# Shaping a nanobody against a DNA ligase BRCT domain

The target is the BRCT domain of DNA ligase from Acinetobacter baylyi. The site combines a helix face, neighbouring strand residues and a loop with exposed backbone.

Target sequence: PTRQPLNGESWVVTGTLETMGRDEATQRLQALGARVSGSVSSKTKCVVAGEKAGSKLDKAEKLQIRVMNEQEFLAFLAQYSA

Starting nanobody: QVQLVESGGGSVQAGGSLRLSCAASGSTSRINYMGWFRQAPGKEREGVAALNVMSGLTYYADSVKGRFTVSLDNAKNTVYLQMNSLKPEDTALYYCAATDRYSTDRLSEKNYKYWGQGTQVTVSA

Predicted structure:
């Protein structure tokens, strides 16, 4: 597929992931071209929410930002494997 | 602001197959899940199958696992329900639904914001 499929997109990773650390999740998103931010805004494309995601998940829901859990995130990443 | 139009319903004998389609139009960029619900006469509407639009991960009611497959064509904003090995108890009005909300229960109708008008599926013994 494309080399930078998430170029120009802002993503947030929050909460505790079971299969990888937040640093690894950040690195995988950055390898696809995304910018990983510490805060959720109206410009955020998607939030990856692990366990105990807290206020960032609440804000994503309030702003109607797309959210996926870890299982959905792993399936999302699998679309770009190679 | 999102319009959903179902098609593909009809009558079929038990054991048969049908494929339902649902075309989405309008402001679809924030849709998180799309799915299918059904309502038999005199019963509450129940979730059948759903998928996460970005990841493609799917969710099924126990009653349809192994028989129904939900899929999405992102280029056409169209979700499909392939129904195999149909049984008389699958007879219902089938609705396409979509939501921009996140939820841990992807088959609960309360989480879905946009609905089609429904397409009838009738399975005869």
């Amino acid at each position: 597929p494309t080399r930078q499929p998430l170029n120009g997109e802002s993503w947030v990773v929050t909460g505790t992931l079971e299969t990888m650390g937040r640093d690894e999740a950040t690195q995988r998103l950055q390898a696809l071209g995304a910018r990983v931010s510490g805060s959720v805004s109206s410009k955020t494309k998607c939030v990856v929410a692990g366990e105990k995601a807290g206020s960032k998940l609440d804000k994503a829901e309030k702003l109607q930002i797309r959210v996926m859990n870890e299982q959905e995130f792993l399936a999302f990443l699998a679309q770009y494997s190679a | 602001q999102v319009q959903l139009v179902e098609s593909g319903g009809g009558s079929v004998q038990a054991g048969g197959s049908l494929r339902l389609s649902c075309a989405a139009s309008g402001s679809t960029s924030r849709i998180n899940y799309m799915g299918w619900f059904r309502q038999a006469p005199g019963k509450e509407r129940e979730g059948v199958a759903a998928l996460n639009v970005m990841s493609g991960l799917t969710y099924y009611a126990d009653s349809v696992k192994g028989r129904f497959t939900v899929s999405l064509d992102n280029a056409k904003n169209t979700v499909y329900l392939q129904m195999n090995s149909l049984k008389p108890e699958d007879t219902a009005l089938y609705y396409c639904a979509a939501t921009d909300r996140y939820s841990t229960d992807r088959l609960s109708e309360k989480n879905y914001k946009y609905w089609g008008q429904g397409t009838q599926v009738t399975v005869s013994a």

All structures and binding outcomes here are computed, not measured. Numbering runs sequentially along each chain, without an antibody scheme. Mutations are always in the binder, and the residues it contacts are the target's.

## p.Ser55Thr/p.Tyr59Asp

In CDR2, Ser55 rests against target Glu72, Ala75 and Phe76, while Tyr59 hydrogen-bonds to Glu72. Do these mutations make the binder stick better?

Prediction: No, they make binding far worse. No reliable pose emerges. Aspartate may repel Glu72, and branched threonine may crowd the helix.

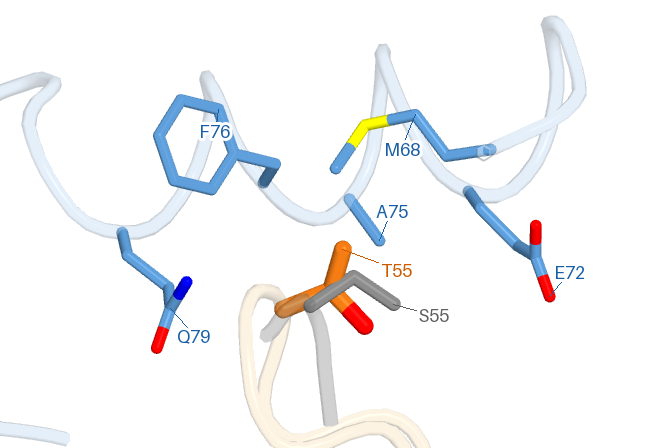
p.Ser55Thr, with the old side chain gray, the new orange, and target residues including Glu72, Ala75 and Phe76 blue. These views use one predicted model apiece and draw its polar contacts as dashes; the text follows the consensus of the predictions, so the two can differ.

## p.Ile31Thr/p.Ser55Thr

CDR1's Ile31 hydrogen-bonds through its backbone to target Arg66, and Ser55 meets the helix. With only these differences, would binding remain the same?

Prediction: No, it would decrease sharply. The binder's placement becomes uncertain. Suspicion falls on Thr55 again, though it is never tested alone.

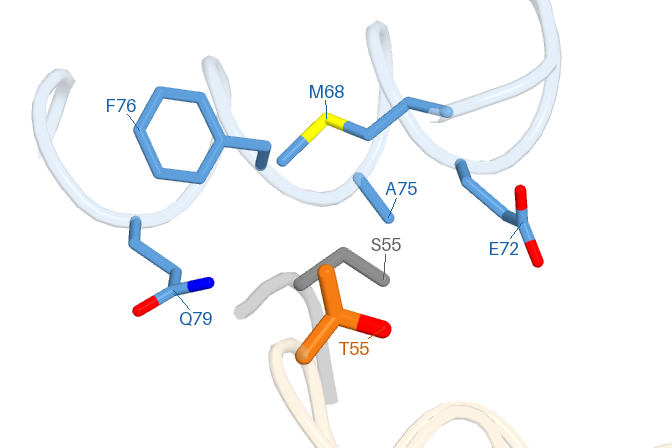
p.Ser55Thr beside target Glu72, Ala75 and Phe76.

## p.Arg101Met/p.Thr104Asp

Neither CDR3 residue touches the target steadily. Is this variant a worse binder than the running best?

Prediction: Yes, it binds worse. Neither replacement makes steady contact either, so contacts leave the loss unexplained.

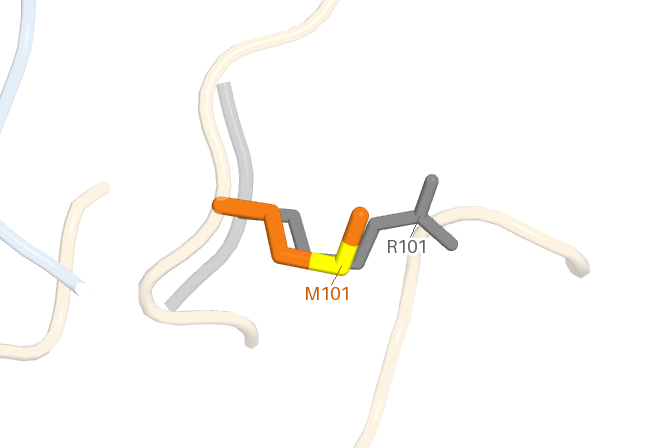
p.Arg101Met, with no target residue near enough to draw.

## p.Ser29Asp/p.Asp100Leu

Ser29 in CDR1 bonds through its backbone to target Arg66; Asp100 in CDR3 grazes Gln64. Would this variant outcompete the running best?

Prediction: Yes, plausibly, and it becomes the running best. Asp29 keeps the bond, Leu100 settles against Gln64, and binder Tyr102 gains contact with Asn69. Added packing, negative charge near Arg66, or both may help.

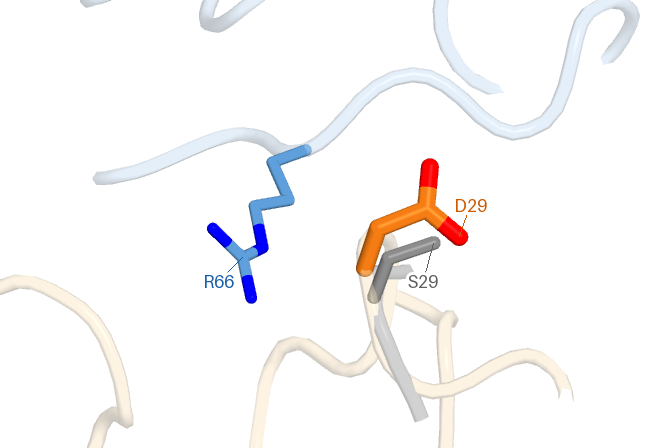
p.Ser29Asp beside target Arg66.

## p.Asn32Phe/p.Ser55Ala

CDR1's Asn32 hydrogen-bonds to target Val67's backbone. Ser55 lies against the helix, its backbone now bonding to Gln79. Do these mutations leave binding better or worse?

Prediction: Much worse, with no dependable pose. Phenylalanine cannot supply asparagine's side-chain hydrogen bond, and losing serine's hydroxyl may also matter.

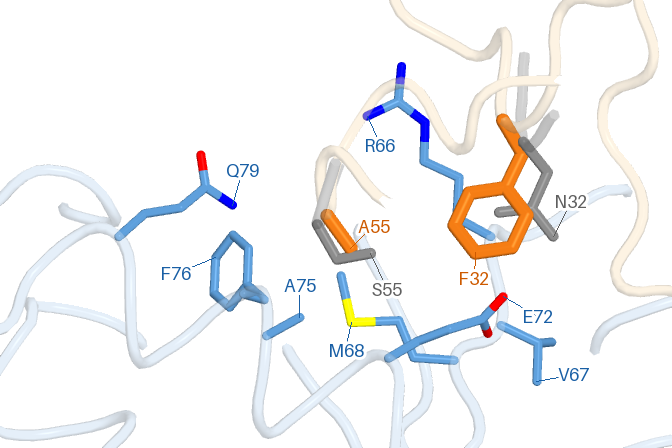
p.Asn32Phe/p.Ser55Ala with target Val67, Glu72 and Phe76.

## p.Arg30Asn/p.Ser55Lys

CDR1's Arg30 hydrogen-bonds to the backbones of target Ser42 and Leu63; Ser55 adjoins Ala75 and Phe76. Does this variant bind less or more avidly?

Prediction: Far less avidly. No clear binding arrangement appears. Lysine may be too long for serine's space, and asparagine too short for arginine's bonds.

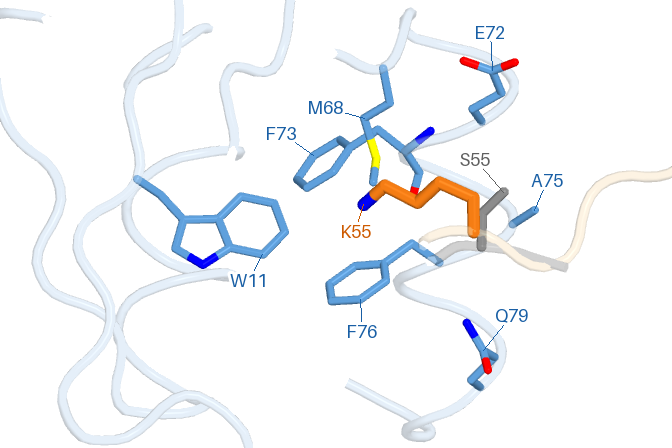
p.Ser55Lys laid onto the earlier pose, near target Glu72, Ala75 and Phe76.

## p.Asn32Trp/p.Tyr102Phe

Asn32 bonds to target Val67's backbone, while CDR3's Tyr102 covers Val67, Met68 and Asn69. Does this pair improve the binder's grip?

Prediction: No, it weakens binding greatly, leaving the pose unresolved. A second aromatic replacement at 32 suggests that a small polar residue fits better, although Tyr102's lost hydroxyl could contribute.

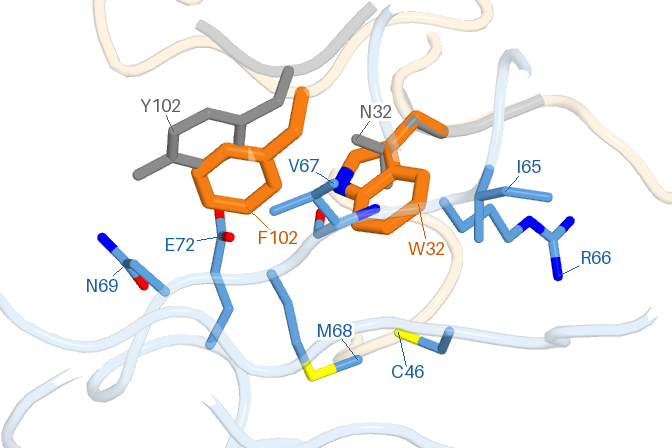
p.Asn32Trp/p.Tyr102Phe laid onto the earlier pose, near target Val67, Met68 and Asn69.

## p.Met54Phe/p.Arg106His

CDR2's Met54 nestles among target Trp11, Lys45, Cys46, Arg66, Met68 and Phe76. CDR3's Arg106 forms a salt bridge with Glu72. Would binding stay unchanged?

Prediction: No, it would fall steeply. The binder cannot be placed reliably. Histidine, shorter and mostly neutral, probably forfeits the bridge, and rigid phenylalanine may fit the pocket poorly.

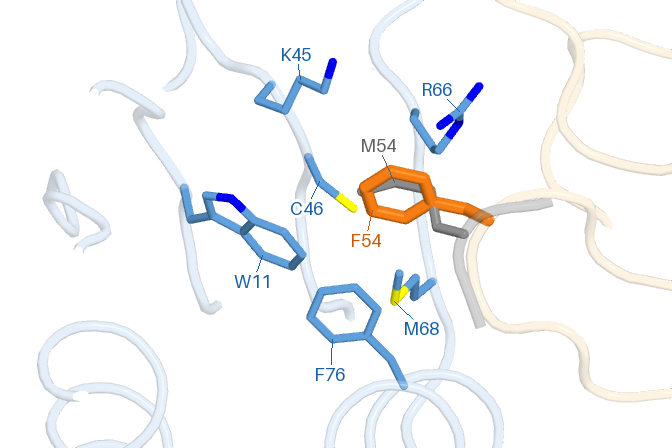
p.Met54Phe among target Trp11, Met68 and Phe76.

## p.Arg30Lys/p.Tyr102Lys

Arg30 bonds to target backbone at Ser42 and Leu63; Tyr102 lies across Val67, Met68 and Asn69. Is the binder worse with lysines here?

Prediction: Yes, far worse, without a convincing pose. Lysine lacks both tyrosine's flat packing surface and arginine's branched hydrogen-bonding group; either loss could matter.

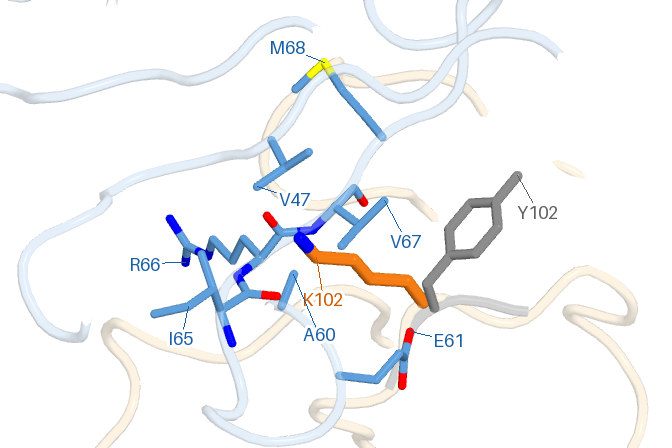
p.Tyr102Lys laid onto the earlier pose, near target Val67 and Met68.

## p.Met54Leu/p.Thr58Pro

Met54 occupies the largely hydrophobic pocket by target Met68 and Phe76; CDR2's Thr58 has no lasting contact. Would this variant outcompete the running best?

Prediction: Yes, plausibly, and both mutations carry forward. Leu54 touches Cys46, Arg66, Met68 and Phe76 and retains a backbone bond to Gln79; Pro58 makes no steady contact. No added contact explains the gain, but leucine's fit or proline's stiffening of CDR2 might.

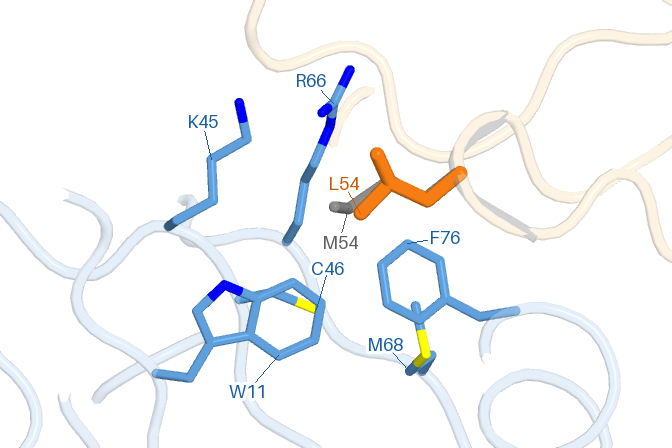
p.Met54Leu among target Cys46, Met68 and Phe76.

## p.Asn52Gln/p.Ser103Pro

CDR2's Asn52 touches target Glu72, while CDR3's Ser103 has no steady partner. Is binding better or worse after these mutations?

Prediction: Better, making this the running best. Gln52 reaches Met68 as well as Glu72. Binder Arg30 adds a bond to Gln64's backbone, and Tyr102 meets target Leu57. Glutamine's length or a firmer CDR3 may be responsible.

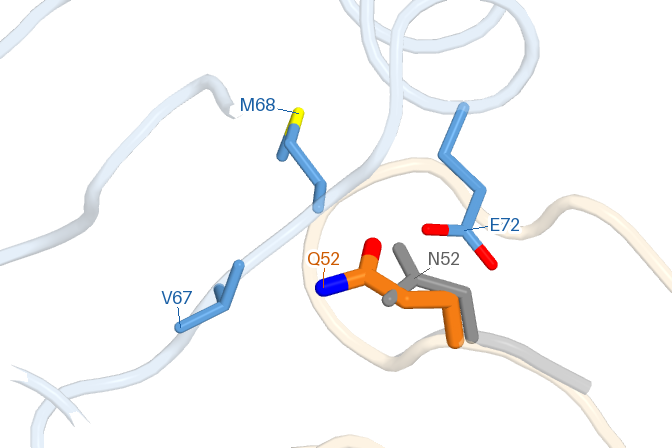
p.Asn52Gln beside target Met68 and Glu72.

## p.Ser55Met/p.Tyr102Trp

Ser55 contacts target Glu72, Ala75, Phe76 and Gln79; Tyr102 contacts target Leu57, Val67, Met68 and Asn69. Is binding less or more avid?

Prediction: Much less avid. The pose shifts: Met55 retains only Ala75 and Phe76, and Trp102 moves onto Arg66. Binder Tyr59 and Thr104 gain packing, but Asp29 loses its bond to Arg66, and Arg30 those to Ser42 and Leu63. Extra bulk probably displaces the binder.

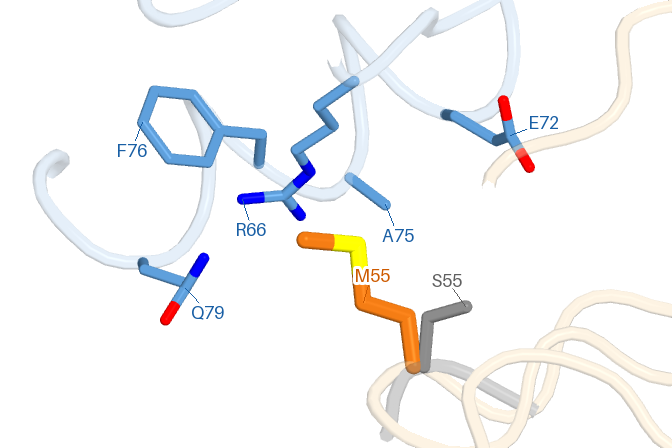
p.Ser55Met near target Ala75 and Phe76, with the old binder laid onto the new pose.

## p.Asp29Gly/p.Asn32Pro

Asp29's backbone bonds to target Arg66; Asn32 touches Arg66 and bonds to Val67's backbone. Do these mutations strengthen binding?

Prediction: No, they weaken it severely, and no trustworthy pose remains. Proline cannot replace asparagine's hydrogen bond, and glycine may loosen CDR1.

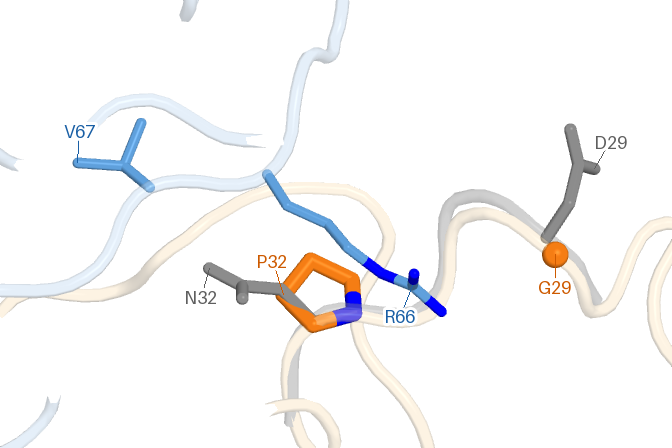
p.Asp29Gly/p.Asn32Pro laid onto the earlier pose, beside target Arg66 and Val67.

## p.Thr28Ile/p.Ile31Phe

In CDR1, Thr28 brushes target Arg66, and Ile31's backbone bonds to it. With these changes alone, would binding hold steady?

Prediction: No, it would drop sharply. The pose is uncertain. The old contacts offer little explanation, though larger side chains might distort the loop.

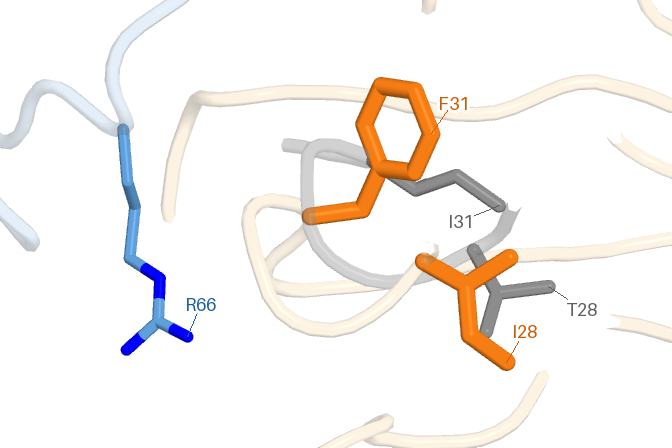
p.Thr28Ile/p.Ile31Phe beside target Arg66.

## p.Arg30Lys/p.Leu57Phe

Arg30 bonds to target backbone at Ser42, Leu63 and Gln64. Binder Leu57, in CDR2, leans on Gln71, Glu72 and Ala75. Is this variant a worse binder?

Prediction: No, it binds about the same, and the running best stays. Lys30 merely rests against Gln64, while Phe57 keeps leucine's partners. Unless Phe57 compensates, Arg30's bonds look dispensable, pointing to Lys102 in the earlier double-lysine loss.

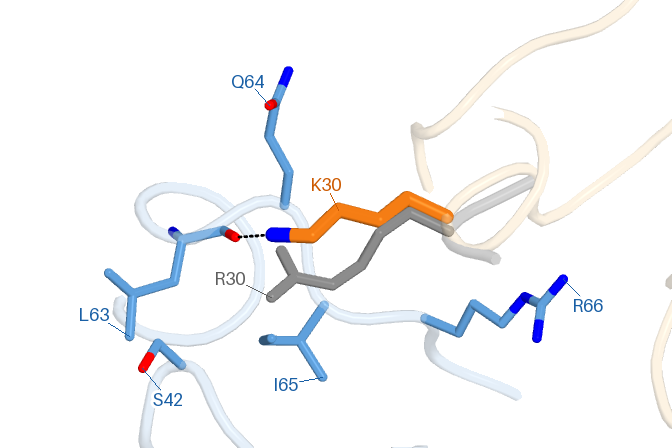
p.Arg30Lys near target Ser42, Leu63 and Gln64.

## p.Leu54Trp/p.Leu57Tyr

Leu54 fills the pocket, now also touching target Trp11, and binder Leu57 lies along the helix. Would this variant beat the running best to the target?

Prediction: No, plausibly it would lose badly. Trp54 adds Lys45 and Tyr57 hydrogen-bonds to Gln71, but binder Arg30 loses Ser42 and Leu100 loses Gln64. Since a ring seems tolerated at 57, tryptophan overfilling the pocket is the likelier cause.

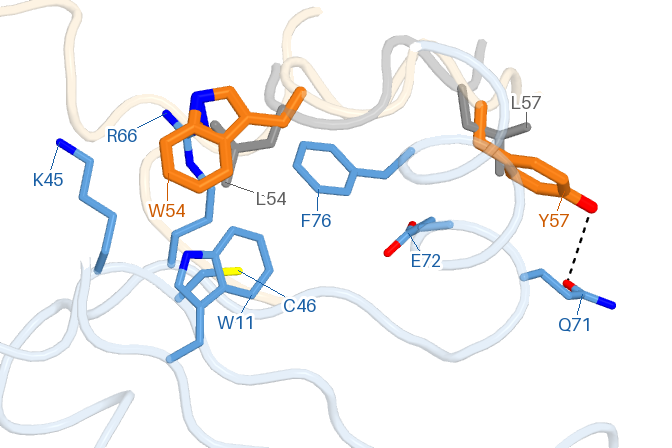
p.Leu54Trp/p.Leu57Tyr with target Trp11, Lys45, Gln71 and Phe76.

## p.Arg30Thr/p.Ile31Pro

Arg30 bonds to target loop backbone, and Ile31's backbone to Arg66. Do these mutations leave binding better or worse?

Prediction: Far worse. Thr30's backbone bonds to Arg66, but Pro31 only skims it and binder Asp29 loses its bond. Proline, lacking an amide hydrogen, probably disrupts this backbone pairing.

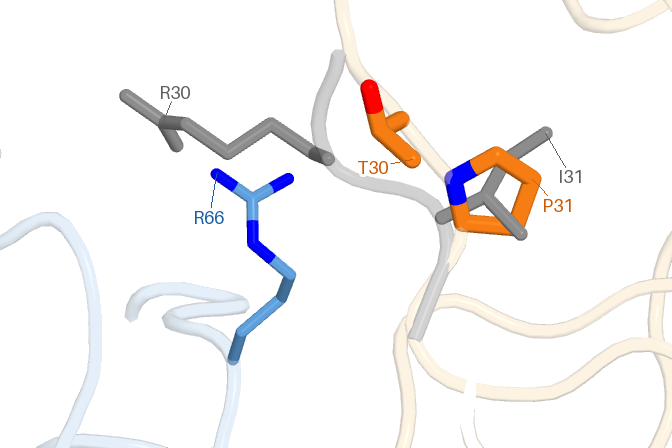
p.Arg30Thr/p.Ile31Pro beside target Arg66, with the old binder laid onto the new pose.

## The final design and the target's preferences

The overall best carries p.Ser29Asp/p.Asn52Gln/p.Met54Leu/p.Thr58Pro/p.Asp100Leu/p.Ser103Pro. It is predicted to bind far better than the start, with a confidently modelled interface.

Final sequence: QVQLVESGGGSVQAGGSLRLSCAASGSTDRINYMGWFRQAPGKEREGVAALQVLSGLPYYADSVKGRFTVSLDNAKNTVYLQMNSLKPEDTALYYCAATLRYPTDRLSEKNYKYWGQGTQVTVSA

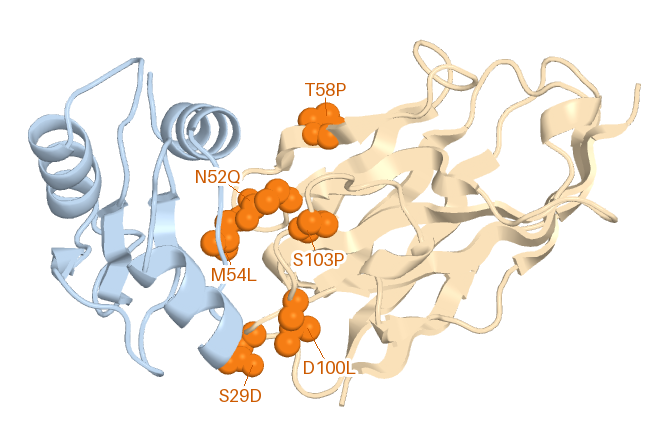
The final complex, with the target pale blue, the binder pale orange and mutated side chains as orange spheres.

The predictions favor a CDR1 whose backbone at 29 and 31 bonds to target Arg66, with isoleucine at 31 and small, polar Asn32 reaching Val67's backbone. They favor surrounding target Glu72 with hydrogen bonds from Tyr33 and Tyr59, packing from Gln52 and positive charge from Arg106. Medium-sized hydrophobic Leu54 suits the pocket, compact Ser55 and a leucine or phenylalanine at 57 suit the helix, and Leu100 and aromatic Tyr102 cover the target loop.

Because mutations come in pairs, individual effects remain inferences. Prolines at 58 and 103, which lack steady contacts, accompany predicted gains. The predictions favor avoiding proline at 31 or 32, aromatic rings at 31, 32 or 54, and replacement of Ser55, Tyr59, Tyr102 or Arg106.